# Reading a minibinder interface on a SegE-like GIY-YIG protein

The starting design is a 63-residue minibinder that lays two helices against its target, a putative endonuclease SegE-like GIY-YIG domain-containing protein. All structures here are model-generated, and all effects on binding are predicted from them rather than measured.

Target sequence: MNEWQYSPDWSEDELLDGSSVGFVYLFQFEDGYYIGVKQIWKGVKDCTKLTGAEKENGWRGYKTSSKKVQSMIDSGLNYTRTILWGFETMTEANYVESFLILTHSLAENILNKAMMTKCRIPNNTQKRKLKGIIRTIEEWLGNM

Starting design: SQEEEAALMERRMRRAKVYMTGVDPSDSPAEVRAIARQYAEKLIRQLPGSGYTVEEVVEVLLQ

Structure prediction before any mutation:
């Protein structure tokens, strides 16, 4: 497995500093890309509930839930994997993943074949926060 | 340490500036400041030993 890369202003230390419980990520191959979400800590969906005794949720070697992406990796195709943004709650992470998959779902080279069919709409304060995050991620995706 | 918490605060303020880019252009200056204060108060609760005041964080977020 290639090491996780991080978008600007993120690092492993920042991901694990108690401010995040999940992240949205990108797998990128020569001819396609896959957008996903991963929970960092087993059983914790809100960073305000972190105690410091949590077990990791297998995120370090994670290959996505896509059998096609897993097969592409196992066959030796070149790829990068990038953590795009860490989130204080899984509700936020799931929303952003769903938004990105939906808005990219008609791209010819997207590898995602499904998206979450239900996710909670953010409250007004979170709408501003998530709008800023999404715009930043989309800018990075456009430059990749 | 306070130095470590200050460094964490500065990193989290950079992320909160990203959140501030999501404010609506039609928001008044007073509304924008209130949003910045909401983020600043949260950051101070998370990092109470950083050496920053709420007002200092608000001003950083409004830059």
């Amino acid at each position: 497995m290639n090491e996780w890369q991080y978008s600007p202003d993120w690092s492993e230390d920042e991901l694990l500093d108690g401010s995040s419980v999940g992240f949205v990520y990108l797998f990128q191959f020569e001819d396609g890309y896959y957008i996903g979400v991963k929970q960092i800590w087993k059983g914790v969906k809100d960073c305000t509930k972190l105690t410091g005794a949590e077990k990791e949720n297998g995120w370090r070697g994670y290959k996505t839930s896509s059998k096609k992406v897993q097969s592409m990796i196992d066959s030796g195709l070149n790829y990068t994997r990038t953590i795009l943004w860490g989130f204080e709650t899984m509700t936020e992470a799931n929303y952003v993943e769903s938004f990105l998959i939906l808005t990219h779902s008609l791209a010819e080279n997207i590898l995602n074949k499904a998206m979450m069919t239900k996710c909670r709409i953010p409250n007004n304060t979170q709408k501003r926060k998530l709008k800023g995050i999404i715009r930043t991620i989309e800018e990075w995706l456009g430059n990749m | 340490s306070q130095e470590e918490e200050a460094a964490l605060m500065e990193r989290r303020m950079r992320r909160a500036k990203v959140y501030m880019t999501g404010v609506d252009p039609s928001d008044s200056p007073a509304e924008v400041r209130a949003i910045a204060r909401q983020y600043a108060e949260k950051l101070i609760r998370q990092l109470p030993g950083s050496g920053y005041t709420v007002e200092e964080v608000v001003e950083v977020l409004l830059q």

Helix 1 supplies most of the interface. Its R11, R12, R14 and R15 form salt bridges with the target's E14 or D17, and its L8 rests against D17. Binder R15 also lies against target W10 and W85. Further along, binder V18 and Y19 cover a patch formed by target W85, K129, G132 and I133, and binder T21 hydrogen-bonds to target R135.

In the connecting loop, binder D27 pairs with target R128. From helix 2, I35 touches the same arginine, while K42 and Q46 reach target E88. Each step modifies the running best, and its replacements are carried forward only if the prediction improves.

## The two helices and the loop beyond them

Step 1 makes R15K and V18S, and the modelled interface deteriorates. Lysine stays against target W10 and W85 and reaches D9, but trades arginine's bonds to D17 and S19 for a salt bridge with E14. Serine gains a hydrogen bond to target T136 and loses valine's contact with G132. A polar group may suit this nonpolar patch poorly, though either replacement could be responsible.

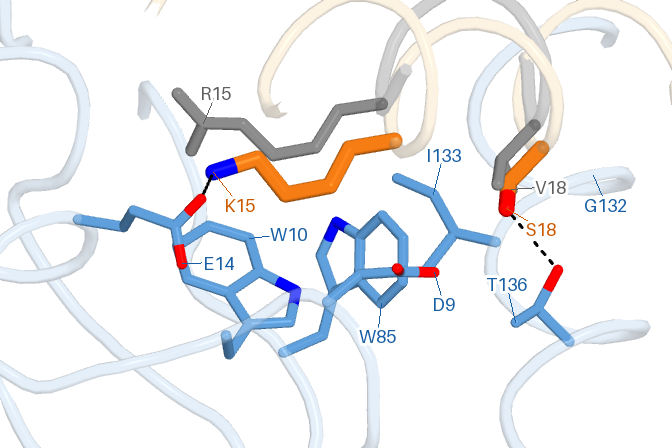
R15K and V18S, with old side chains gray, new ones orange and target residues, including W10, E14, W85 and T136, blue. Here and below, any dashes link polar atoms that lie close in one sampled model; the text follows the consensus of the predictions, so the two can differ.

Step 2 tries G49Y alone, and predicted affinity is essentially unchanged. The position lies in the loop after helix 2, where neither glycine nor tyrosine holds a contact with the target. The starting design remains the running best.

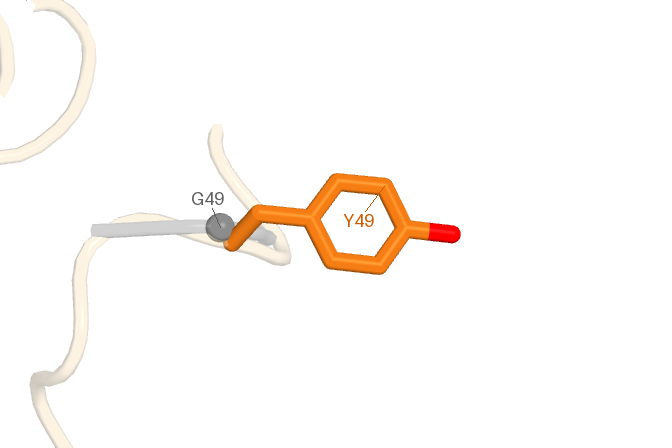
G49Y, with no target residue near enough to draw.

Step 3 combines Y19R with I35V, and the design is far less likely to bind, by the model. Y19 had lain against target W85, K129 and I133, and I35 against target R128. The variant cannot be placed reliably, so its contacts are unknown. A positive charge replacing an aromatic ring beside K129 is a plausible cause, but the shorter valine may contribute.

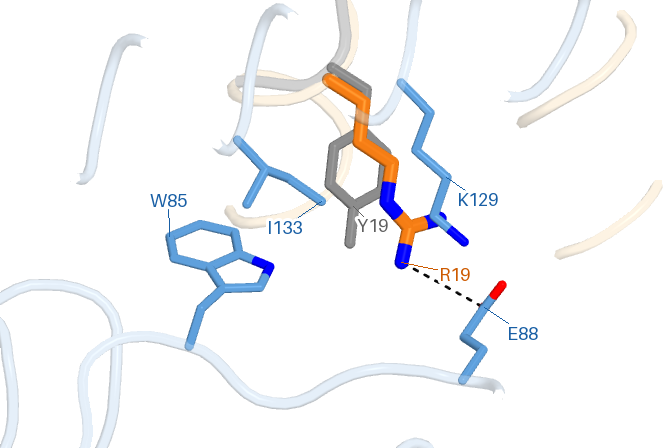
Y19R beside target W85, E88, K129 and I133.

With Y39F and S50N in step 4, the modelled interface improves. On helix 2, tyrosine only grazes target T125 and K129, whereas phenylalanine settles against both, and neighbouring binder Q38 gains a hydrogen bond to T125. Removing the hydroxyl may let the ring sit closer to the nonpolar parts of those side chains. Loop position 50 stays clear of the target, although its effect is not tested separately. Both replacements are carried forward.

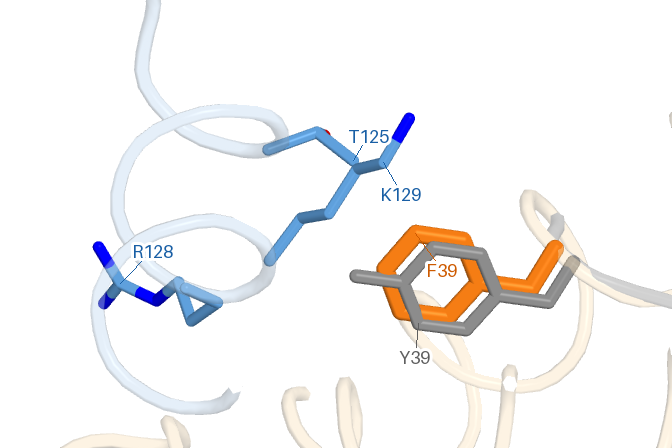
Y39F with target T125, R128 and K129.

Step 5 introduces D27A and the reversal F39Y, and predicted affinity is lower. Alanine cannot keep the loop's salt bridge to target R128, and the restored tyrosine only brushes target K129. The hydrogen bonds from binder Q38 and Q46 to target T125 and E88 also disappear. This fits a preference for phenylalanine, but the lost charge pair could matter as well.

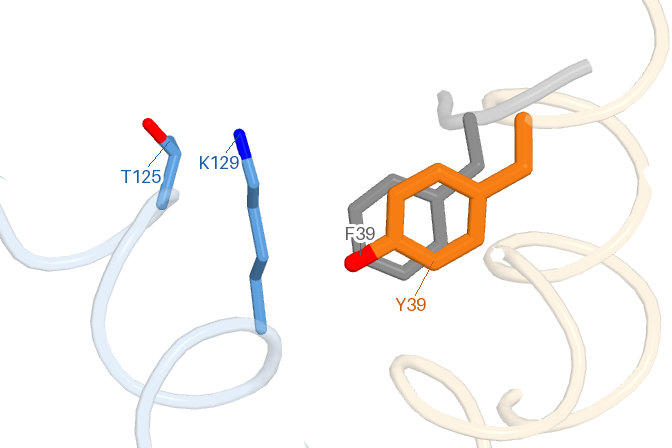
F39Y facing target T125 and K129.

## The end of helix 1

Step 6 makes Y19N and G22M, and the modelled interface deteriorates sharply, leaving no dependable binding arrangement. Asparagine offers little of the surface that tyrosine presents to target K129 and I133. Binder G22 had been just within reach of target R128, K131, G132 and R135, so methionine may crowd that helix. The two effects cannot be separated here.

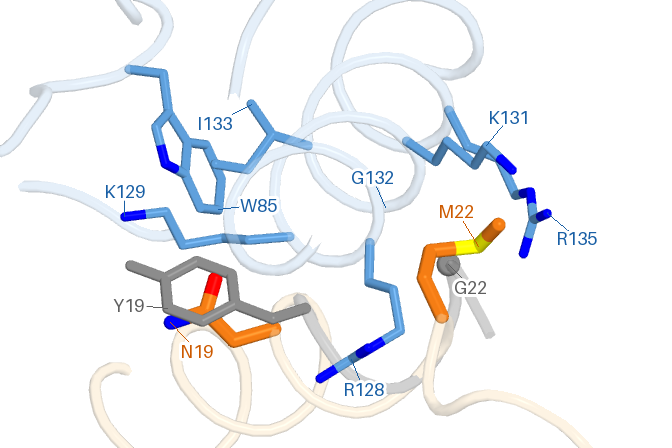
Y19N and G22M among target residues including W85, K129, G132, I133 and R135.

Step 7 tests G22R by itself, and predicted affinity is far lower. Again the model finds no trustworthy placement, and this time position 22 alone accounts for it. Glycine probably lets the binder and target helices approach closely, leaving too little room for either arginine or methionine. Arginine also brings positive charge toward an already basic surface.

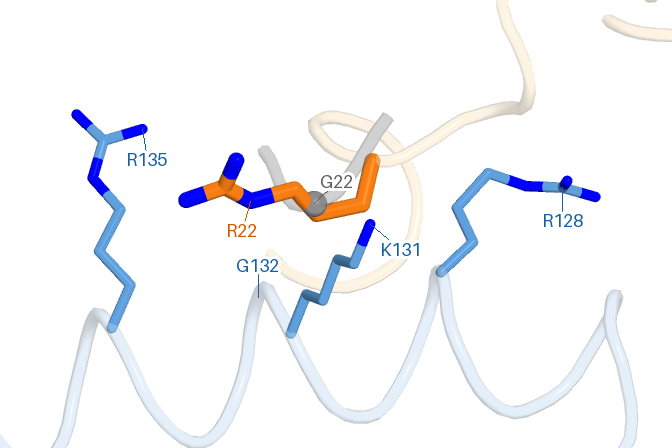
G22R opposite target R128, K131, G132 and R135.

## The far end of helix 2

After M13F and K42V in step 8, the design is more likely to bind, by the model. Binder K42 had formed a salt bridge with target E88 while sitting near the like charge of target K129. Valine hardly reaches E88, but binder Q38 and Q46 gain packing against target T125 and S19, respectively. Relief of repulsion may outweigh the lost bridge. Position 13 on helix 1 makes no lasting target contact, though an indirect contribution is possible. Both replacements join the running best.

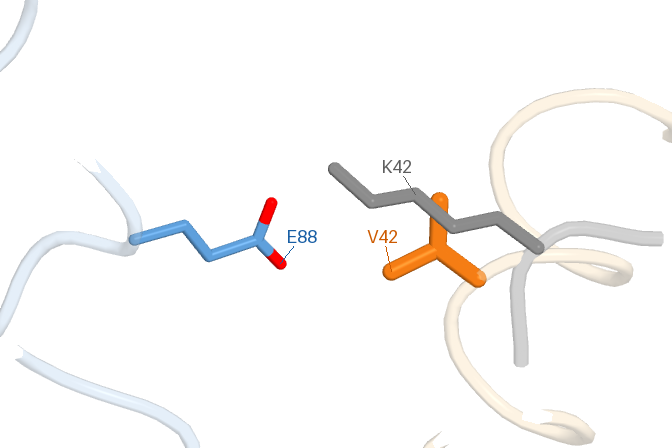
K42V next to target E88.

Step 9 pairs P48G with G49Y, and the modelled interface deteriorates. Neither loop position engages the target before or after, so contacts do not explain the result. Proline restricts a backbone and glycine frees it, which makes an altered loop shape one possibility.

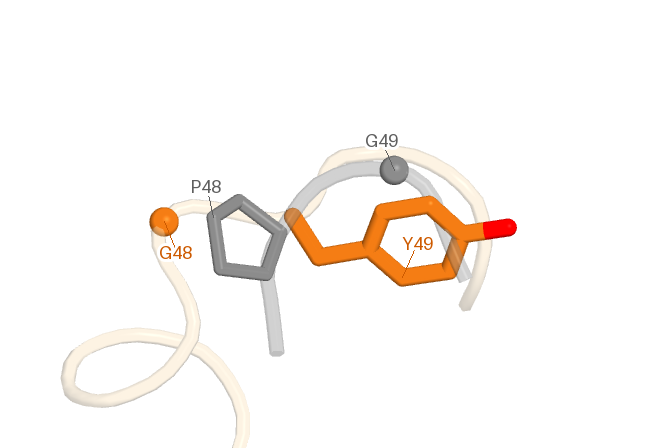
P48G and G49Y, with no target residue close enough to show.

## Along the binding face of helix 1

Step 10 brings R11Y and Y19Q, and predicted affinity is much lower. The replacements remove the charge that pairs with target E14 and the ring that covers target W85, K129 and I133. The resulting complex is too uncertain to read. Its resemblance to steps 3 and 6 casts suspicion on the loss of Y19, without clearing R11Y.

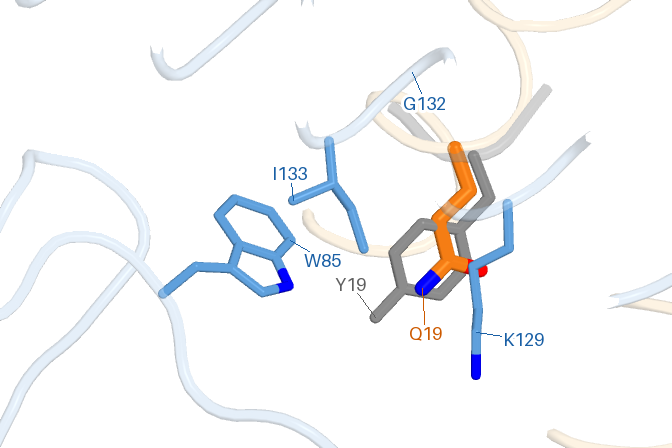
Y19Q with target W85, K129, G132 and I133.

In step 11, R15I and D27S make the design far less likely to bind, by the model. Isoleucine still touches target W10 and W85, as arginine does, but serine gives up the salt bridge to target R128. Binder V23 also loses its packing against R128, and binder Q38 and F39 lose theirs against target T125. The loop's charge pair may steady this whole region, although R15I could share the blame.

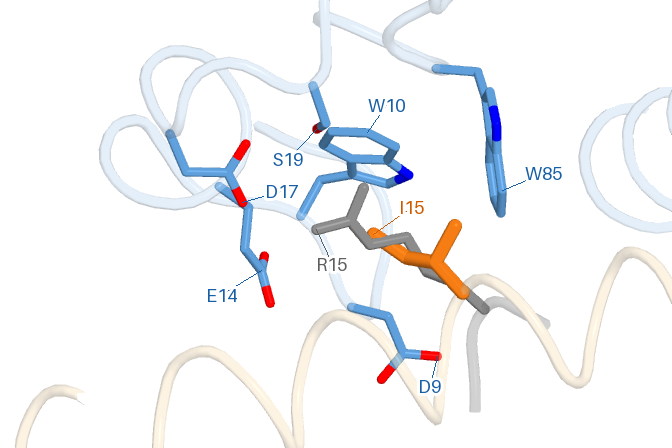
R15I near target W10, W85 and the surrounding D9, E14, D17 and S19.

Step 12 makes Y19S and F39A, and the modelled interface deteriorates severely. Of tyrosine's target partners, serine keeps only K129, while alanine holds neither T125 nor K129. Binder Q38 and Q46 lose their hydrogen bonds, and V23 leaves target R128. New contacts from binder R15 to target D9 and E14 do not compensate. Removing both rings probably strips away much of the nonpolar cover around K129.

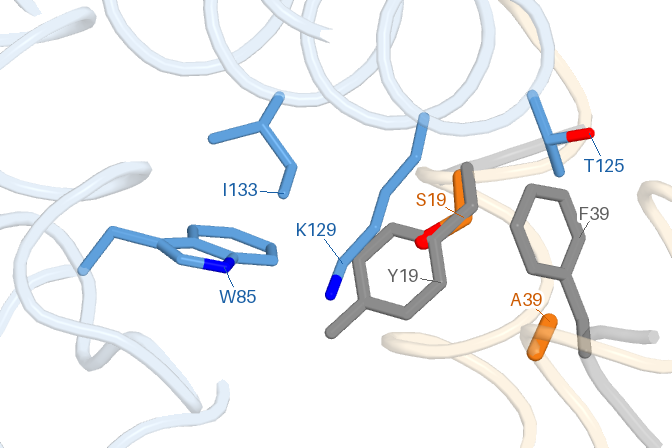
Y19S and F39A across from target W85, T125, K129 and I133.

With R11F and I35L in step 13, predicted affinity is higher. Phenylalanine gives up the salt bridge to target E14 but still lies against that residue and now meets target W10. Leucine keeps isoleucine's contact with target R128 and adds T125. Binder L8 regains target D17, while binder Y19, V23 and Q46 lose packing against target W85, R128 and S19, respectively. A better nonpolar fit at either replaced position could explain the gain, and both replacements are kept.

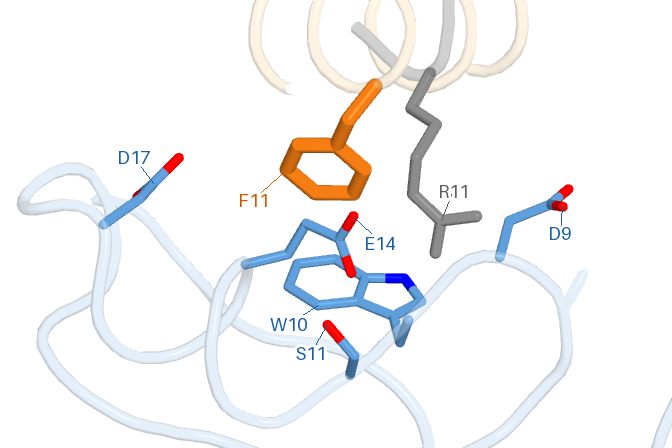
R11F beside target W10 and E14, with D9, S11 and D17 nearby.

Step 14 combines the reversal F11R with Q46T, and the modelled interface deteriorates. Arginine recovers the bridge to target E14 but leaves W10. The shorter threonine touches target S19 in place of glutamine's hydrogen bond to E88. Binder R15 shifts from target S19 toward D9 and E14. The result is consistent with a benefit from the ring at position 11, from glutamine's reach at 46, or from both.

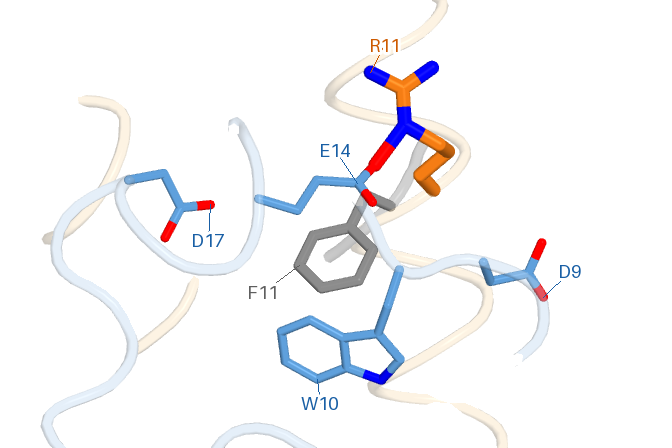
F11R with target D9, W10, E14 and D17.

## The rim and the centre of the interface

Step 15 makes T21S and G49Y, and the design is less likely to bind, by the model. Serine preserves the backbone hydrogen bond to target R135 and adds a side-chain bond, while tyrosine remains away from the target. Elsewhere, binder V18 gains contact with target I133 and binder Q46 loses its bond to target E88. The contacts at position 21 give no reason for the decline.

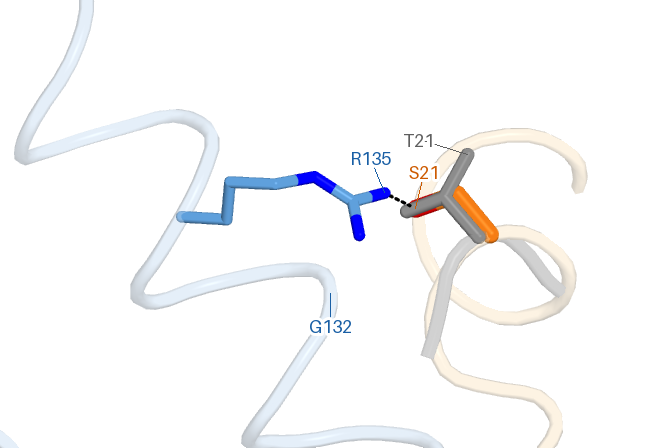
T21S near target G132 and R135.

Step 16 applies G49Y alone to the running best, and predicted affinity is lower. Position 49 still has no target partner, yet binder Q46 again loses its hydrogen bond to target E88. The loop may influence how the end of helix 2 sits. The same replacement is neutral in step 2, so its effect appears to depend on the surrounding sequence.

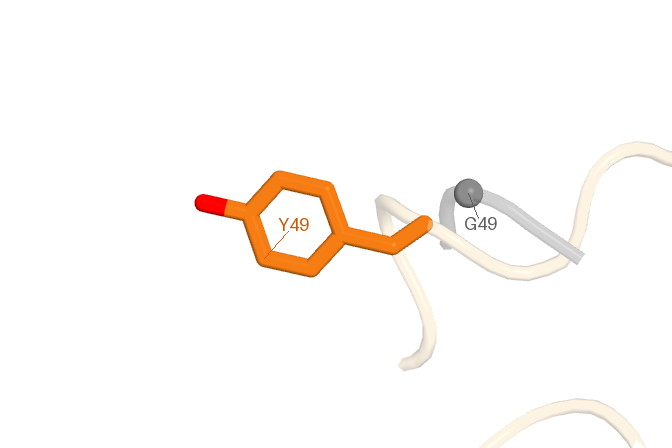
G49Y in the binder, with no target residue within drawing range.

Under E31D and G49Y in step 17, the modelled interface deteriorates. Position 31 on helix 2, like position 49, holds no target contact in either form. Even so, the salt bridge from binder D24 to target K131 disappears, as does the bond from binder Q46 to target E88. Because G49Y is unfavorable alone in this background, the step says little about E31D.

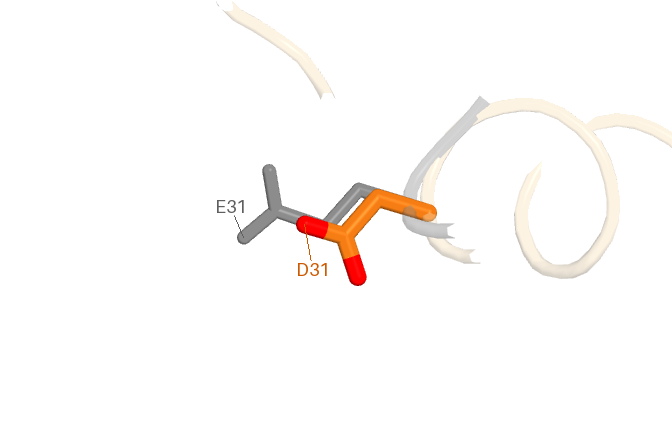
E31D, with no target residue close enough to appear.

Step 18 makes the single replacement L8A, and predicted affinity is higher. Leucine, early in helix 1, had rested against target D17, and alanine makes no lasting contact. No new interaction explains the gain. A bulky nonpolar group may be a poor neighbour for a carboxylate, and alanine generally favors a helix. L8A enters the running best.

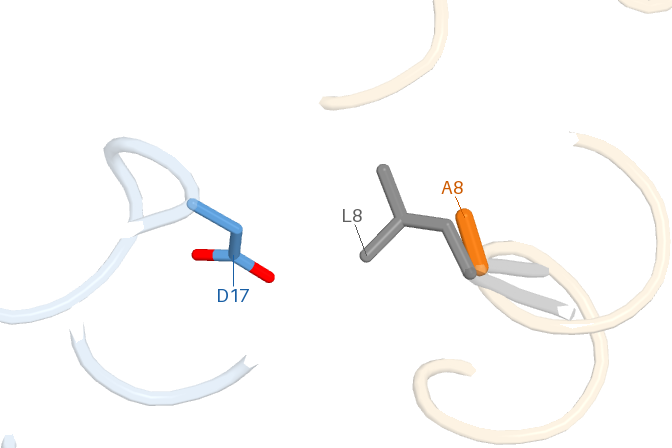
L8A opposite target D17.

Step 19 pairs V18A with Y19F, and the design is far less likely to bind, by the model. Valine had fitted against target W85, G132 and I133, and tyrosine against target K129 and I133. The variant has no reliable placement. Both replacements look conservative, but valine's bulk, tyrosine's hydroxyl or the two together appear important at this patch.

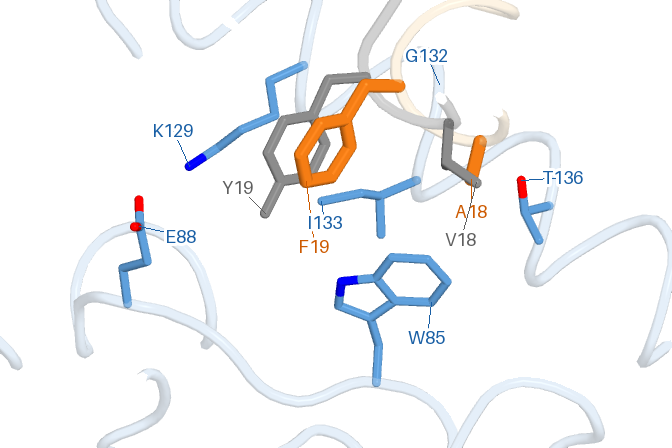
V18A and Y19F with target W85, E88, K129, G132, I133 and T136.

## The whole interface

The best design overall comes from step 18 and carries L8A, R11F, M13F, I35L, Y39F, K42V and S50N. Its predicted affinity is far higher than that of the starting design, and its interface is modelled with confidence.

Final design: SQEEEAAAMEFRFRRAKVYMTGVDPSDSPAEVRALARQFAEVLIRQLPGNGYTVEEVVEVLLQ

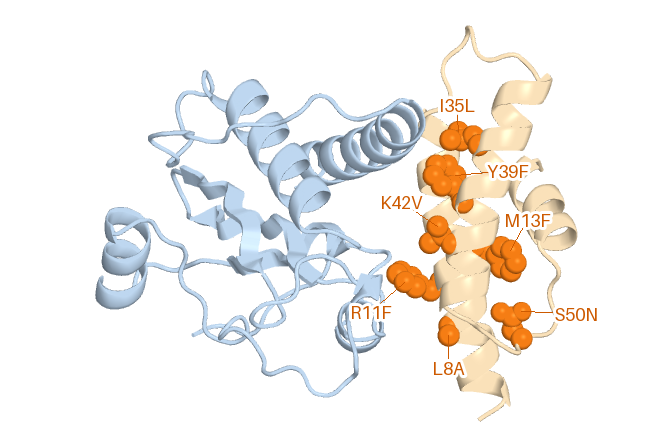
The final complex, with the target pale blue, the binder pale orange and side chains that differ from the start as orange spheres.

The predictions favor a binder with a closely fitted centre: V18 and Y19 against the target's W85, K129, G132 and I133, and glycine at position 22 where the helices meet. Every variant that replaces Y19 fares far worse, although each also carries another replacement. On either side, the favored designs use nonpolar side chains, with F11 against target W10 and E14, and L35 and F39 along target T125, R128 and K129. These arrive in paired replacements, so their individual value is inferred.

Around that centre, the predictions favor complementary polar groups. Binder R12 and R14 meet the target's acidic D9, E14 and D17, while R15 lies across target W10 and W85. The acidic loop residues D24 and D27 pair with target K131 and R128. Binder Q38, Q46 and the backbone of T21 hydrogen-bond to target T125, E88 and R135, respectively.

At the edges, the predictions favor alanine over leucine at binder position 8 and, less certainly, an uncharged residue at 42. They argue against a large side chain at 22, shrinking the residues at 18 and 19 or making them more polar, removing the charge at 27, and placing tyrosine at 49, even though that position lies away from the target.